# Designing a minibinder for an HTLV-1 peptidase

The target is the Peptidase A2 domain of the Gag-Pro-Pol polyprotein from human T-cell leukemia virus 1.

Target sequence: IEALLDTGADMTVLPIALFSSNTPLKNTSVLGAGGQTQDHFKLTSLPVLIRLPFRTTPIVLTSCLVDTKNNWAIIGRDA

Starting binder: SVKIEVEVFTGEEFAREIIEIYREAIRNGIDLKNLDFFSAKGLAKLLKLFYRLAKQGKLSKEDKEIVLAFMEARGVNKEKYKDLYEALAAN

In silico complex, binder last:
């Protein structure tokens, strides 16, 4: 999967394809540049563990955003 | 951006991965009190997952021992989480 390491992003975003269809997701409001609400994001209700190939220590997030439109990840400052 | 493989674990897979991390830490003699990945909310969510797995009969005896060691290392309140402690002590 293609990923962006973005220290400017507050919260990690993962594409929905990485999650099973049974994963509970919540509706959420995300403001884009210019203040418009983006409606293609959901929020995980369960914790998420992420492993990256260049790190031996896993990243544990209480929650993260799920992108229902795009198929790439943004690894933010919560990681 | 780069193209990398990202492994994502949530739900049961998350809980099992945490068990494996702590199993390896115990095997390597790492002080579990120093191995902390969790906010208070994250810990509470994980404990609910462990309880669900225990009730479903999905945790081996060894898994239960590792979860108990984890809970003691995190200082998880025995009275507040009495049902979980009891489920992990059961056969």

All structures here are computed, and every effect on binding is predicted from them rather than measured.

## The binder's strand and neighbouring helix

Q: Binder V6 rests against target I1 and L52, G11 grazes target L46 and P47, and E17 touches target L49 and forms a salt bridge with R51. What do V6→W, G11→T and E17→D do?

A: Predicted affinity falls, and no reliable binding position emerges. Tryptophan may crowd the strand, or the shorter aspartate may reach target R51 poorly.

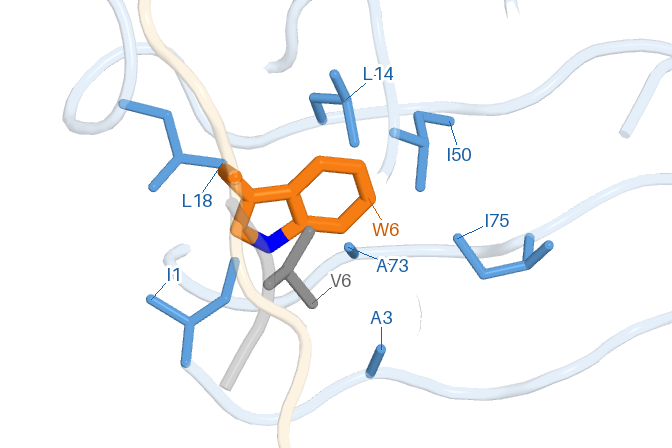
Binder V6→W, with the old side chain gray, the new one orange, and target residues including I1, A3 and I50 blue. Dashes in these pictures mark polar contacts in a single prediction; a bond that most other predictions lack is treated as absent in the text.

Q: Binder V2 makes a backbone hydrogen bond with target A3, E17 pairs with target R51, and F37 lies against target P58 and V60. How does a design with V2→R, E17→W and F37→T fare?

A: The combination is predicted to be deleterious, and the binder's placement is uncertain. Losing the charge partner of target R51 is one possible cause.

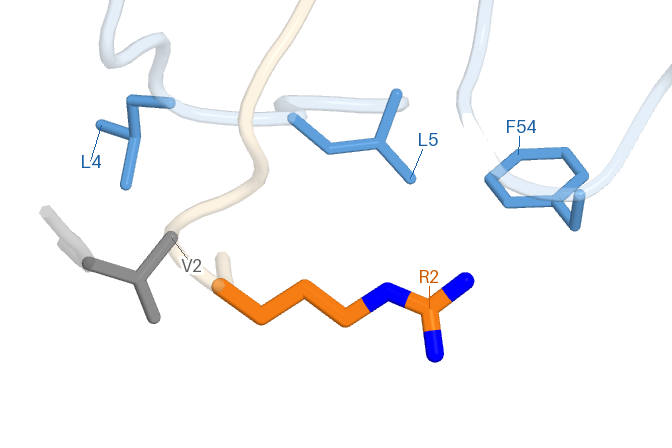
Binder V2→R near target L4, L5 and F54, with the old binder overlaid on the new pose.

Q: Binder F9 and E17 both contact target L49 and R51, while T10 touches target F19 and V48 and hydrogen-bonds to the P47 backbone. What follows from F9→I, T10→S and E17→K?

A: Predicted affinity drops below that of the starting design, with no dependable pose. Lysine may repel target R51, and serine lacks threonine's methyl group for packing.

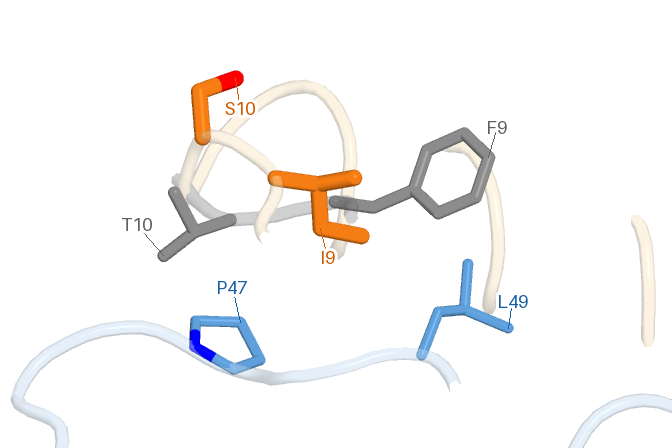
Binder F9→I and T10→S near target P47 and L49, with the old binder overlaid on the new pose.

## The binder's N-terminus and flanking contacts

Q: Binder K3 brushes target I1 and E2, F37 and F38 both meet target V60, and A89 makes no lasting contact. What about K3→P, F37→P, F38→M and A89→L?

A: Predicted affinity rises sharply, and this design becomes the current lead. Binder P3 rests on target L4 and M38 keeps the contact with target V60, while P37 and L89 have no steady partner.

The backbone pairing also moves: binder V2 switches from target A3 to L5, and binder I4 from target I1 to A3. Proline's rigidity at position 3 may favor this alignment, but no single substitution can take the credit.

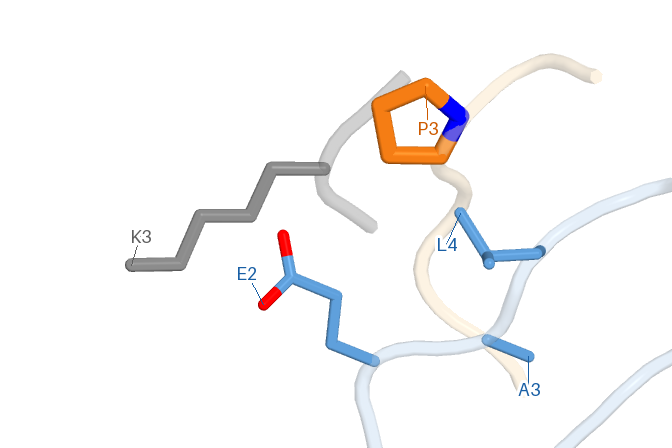
Binder K3→P beside target E2, A3 and L4, with the old binder overlaid on the new pose.

Q: Binder P3 now touches target L4, I4 meets target A3, L5 and P53, T10 meets target L18, F19 and V48, and K45 lies on target P47 and T62. What happens with P3→V, I4→F, T10→D and K45→E?

A: Predicted affinity falls steeply, and the binder cannot be placed reliably. Aspartate may be costly beside the nonpolar target F19 and V48. Glutamate at 45 might have suited nearby target K26, but does not rescue this combination.

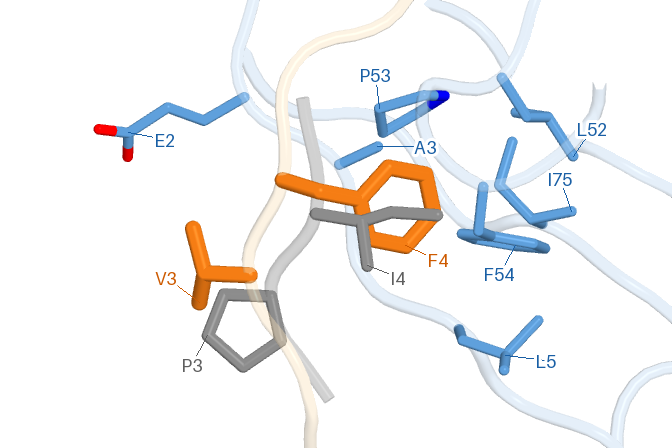
Binder I4→F and P3→V near target A3, L5, P53 and F54.

Q: Binder P3 contacts target L4, F9 contacts target L49 and R51, G11 skims target P47, and F14 covers target P47, V48, L49 and V60. Where do P3→K, F9→I, G11→N and F14→M take the design?

A: They are predicted to be neutral together, so the current lead stays. The pose shifts: binder K3 forms a salt bridge with target E2, I9 pairs its backbone with target P47, N11 only grazes that residue, and M14 meets target P47, V60 and T62. These contacts may offset the loss of the lead's N-terminal alignment.

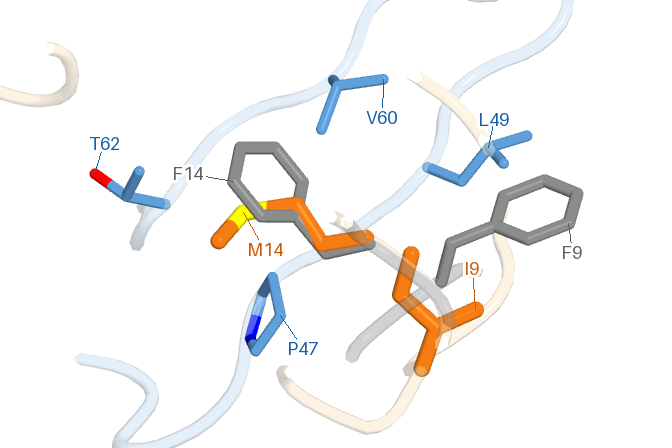
Binder F14→M and F9→I near target P47, L49, V60 and T62, with the old binder overlaid on the new pose.

Q: Binder P3 touches target L4, E5 and E7 hydrogen-bond to the backbones of target I1 and R51 respectively, and G42 brushes target P47 and T62. What comes of P3→Q, E5→R, E7→D and G42→T?

A: Predicted affinity holds about level, and none is kept. Binder Q3 hydrogen-bonds to target E2, R5 forms a salt bridge with it, D7 retains the backbone bond, and T42 hydrogen-bonds to target T62. The new polar contacts may merely repay the cost of displacing water.

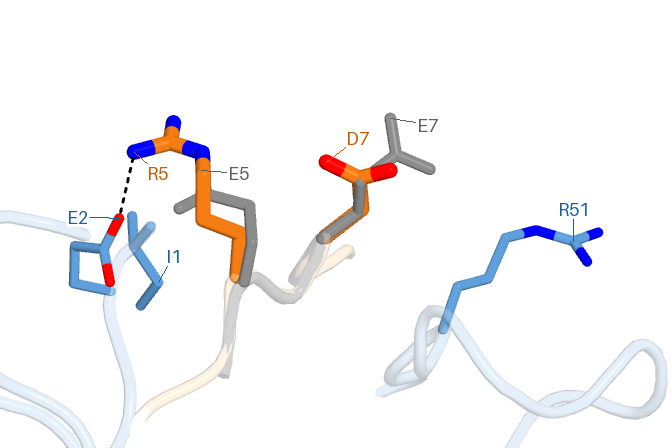
Binder E5→R and E7→D near target I1, E2 and R51.

## The binder's strand and the loop beyond it

Q: Binder P3 meets target L4, F9 meets target L49 and R51, T10 sits against target F19 and V48, and N77 has no regular partner. How do P3→K, F9→I, T10→S and N77→D fare?

A: The set is predicted to be strongly deleterious, leaving no trustworthy pose. The first two substitutions appear in an earlier neutral design, so suspicion falls on T10→S, although N77→D cannot be excluded.

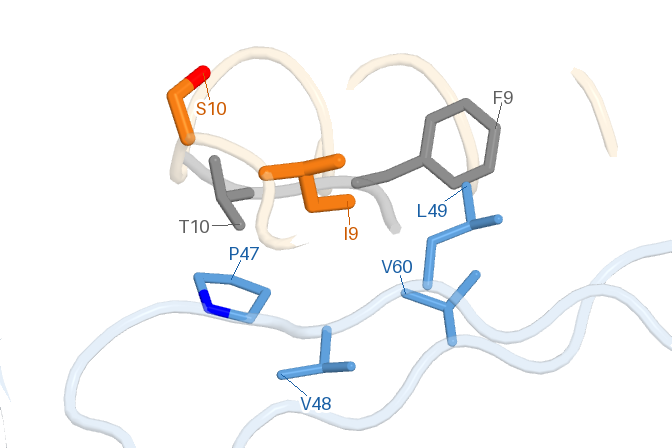
Binder F9→I and T10→S near target P47, V48 and L49, with the old binder overlaid on the new pose.

Q: Binder V2 pairs with the backbone of target L5, V6 lies against target I1 and A3, K45 contacts target P47 and T62, and L49 grazes target L46. What do V2→L, V6→Y, K45→D and L49→E bring?

A: A large fall in predicted affinity, with the placement unresolved. Like tryptophan earlier, tyrosine may be too bulky at position 6, though the two new acidic residues could also matter.

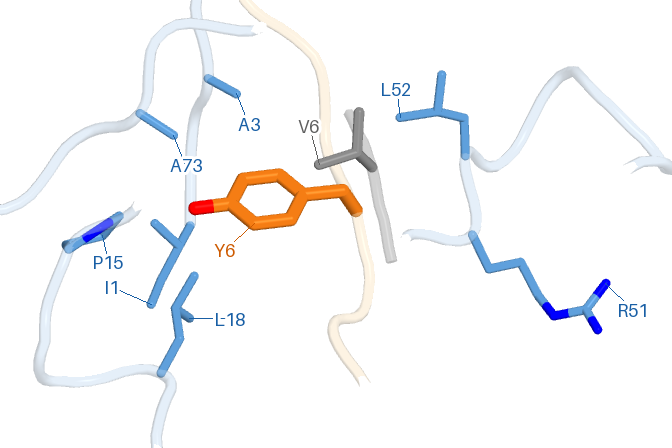
Binder V6→Y among target residues including I1, A3, L18 and L52.

Q: Binder F9 touches target L49 and R51, whereas R16 has no persistent target contact. What is the effect of F9→I and R16→Y?

A: Predicted affinity rises, and both enter the current lead. Binder I9 keeps the backbone bond and packing with target L49, while Y16 makes no steady contact. Binder E7 gains a salt bridge with target R51, perhaps because the smaller isoleucine leaves room. An indirect effect of Y16 is also possible.

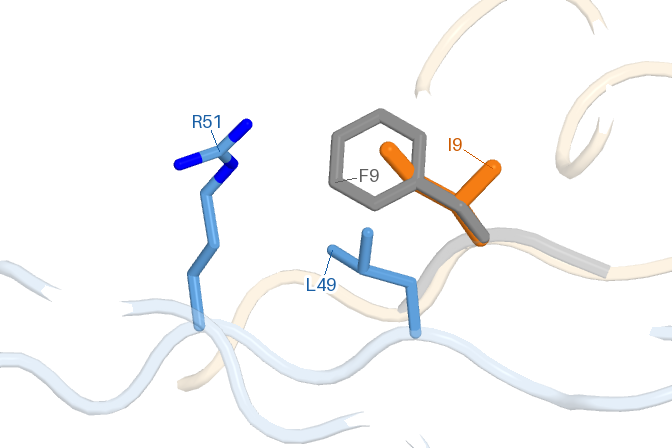
Binder F9→I beside target L49 and R51.

## The target's surfaces around L5 and V60

Q: Binder V2 bonds to the backbone of target L5, and E17 contacts target L49 and R51. What happens with V2→I and E17→W?

A: Predicted affinity drops sharply. In a different pose, binder I2 pairs with target A3 and touches L5 and F54, while binder W17 covers target L49, P58 and V60. The added nonpolar contact apparently cannot make up for the altered pairing and the lost E17 salt bridge.

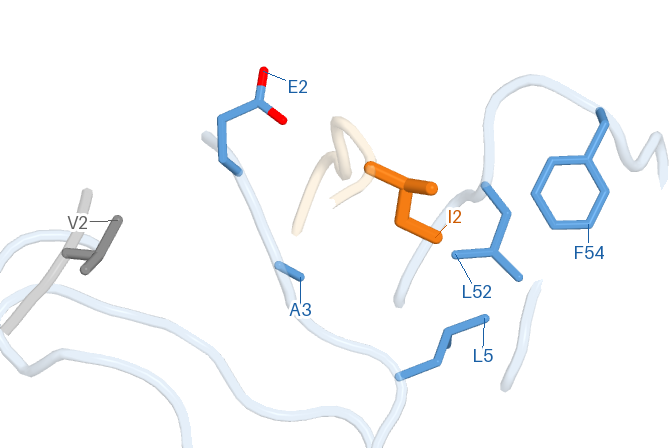
Binder V2→I near target A3, L5 and F54, with the old binder overlaid on the new pose.

Q: Binder P3 lightly brushes target E2, A3 and L4, I4 rests on target L5 and P53, and E17 pairs with target R51. What about P3→V, I4→Y and E17→W?

A: This design is predicted to be strongly deleterious and has no convincing pose. Losing E17 is again a plausible cause, so tyrosine at 4 cannot be judged separately.

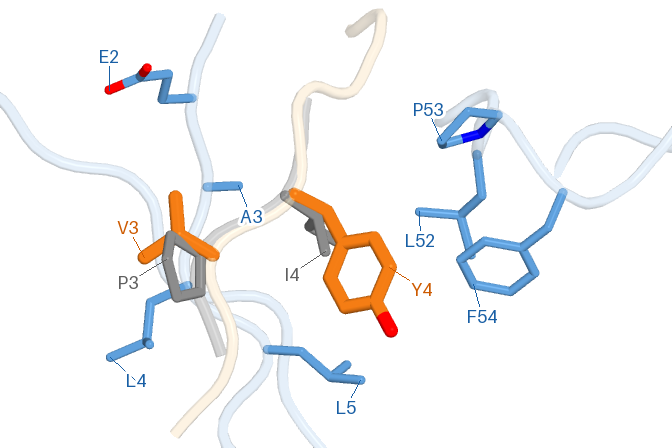
Binder I4→Y and P3→V near target A3, L4, L5 and P53.

Q: Binder V2 pairs with target L5, I4 bonds to target A3 and touches L5 and P53, and binder I9 meets target L49. What follows from V2→Q, I4→F and I9→F?

A: Predicted affinity rises slightly, making this the current lead. Binder F4 keeps the backbone bond and spreads across target A3, L4, L5, P53, F54 and I75. Binder Q2 makes only glancing contact, and F9 returns to target R51 as E7 loses its salt bridge. Broader hydrophobic packing may narrowly outweigh the lost bonds.

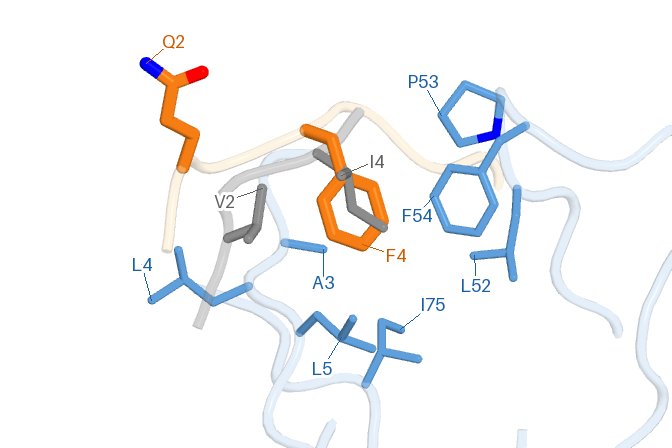
Binder I4→F and V2→Q near target L5, P53, F54 and I75.

Q: Binder E5 skims target I1, E2 and P53, L32 has no stable contact, and P37 grazes target V60. How do E5→P, L32→I and P37→F fare?

A: The result is predicted to be neutral, and the current lead stands. Binder F37 settles against target V60, while P5 and I32 engage no more than their predecessors. These positions seem peripheral in this design.

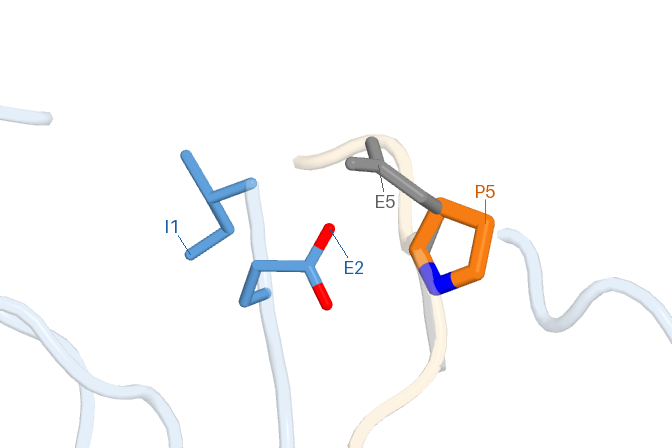
Binder E5→P beside target I1 and E2.

Q: Binder F4 covers the patch around target L5, P53 and F54, and binder F14 spans target P47, V48, L49 and V60. What do F4→I and F14→M do?

A: Predicted affinity falls steeply. Binder I4 keeps its backbone bond but packs only against target P53, M14 loses target V60, and S39 loses its hydrogen bond to target T62. Thinner packing at both patches may be responsible, although I4 and M14 coexist in an earlier neutral design, so context seems to matter.

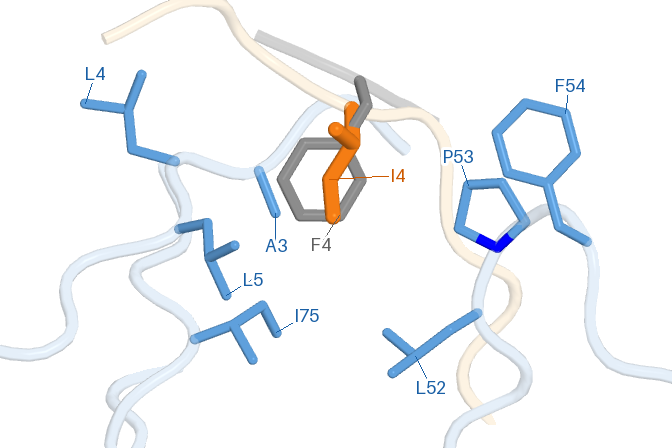
Binder F4→I near target A3, L5, P53 and F54.

## The whole interface

The best design overall comes from the V2→Q, I4→F and I9→F step. Relative to the start, it carries V2→Q, K3→P, I4→F, R16→Y, F37→P, F38→M and A89→L. Its predicted affinity is far higher, and its interface is modelled with moderate confidence.

Final binder: SQPFEVEVFTGEEFAYEIIEIYREAIRNGIDLKNLDPMSAKGLAKLLKLFYRLAKQGKLSKEDKEIVLAFMEARGVNKEKYKDLYEALLAN

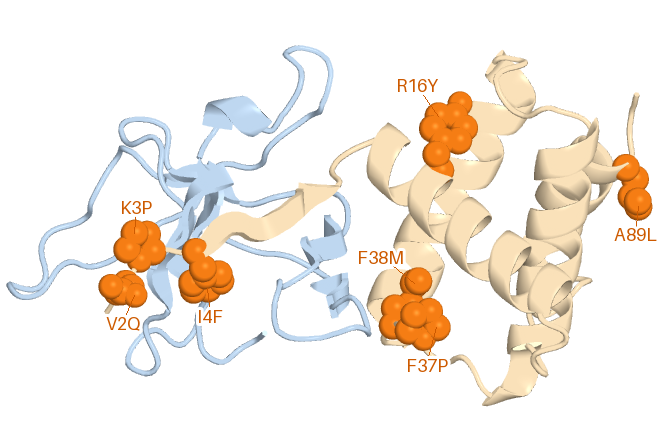
The final complex, with the target pale blue, the binder pale orange, and side chains that differ from the start as orange spheres.

The predictions favor a binder strand whose backbone at positions 4, 6, 7 and 9 pairs with target A3, I1, R51 and L49, respectively. Along it, they favor phenylalanine at 4 after proline at 3, compact valine at 6, and phenylalanine or isoleucine at 9. Binder V8, never varied, adds nonpolar packing against target L14, L18 and I50.

Beyond the strand, they favor threonine at 10 against target F19 and V48, an aromatic ring at 14 reaching target V60, and glutamate at 17 opposite target R51. Binder S39, K41 and K45 gather around target T62.

The predictions disfavor designs with large aromatics at 6, acidic residues at 45, or replacements for T10 or E17, though each of these warnings rests on substitutions made in combination.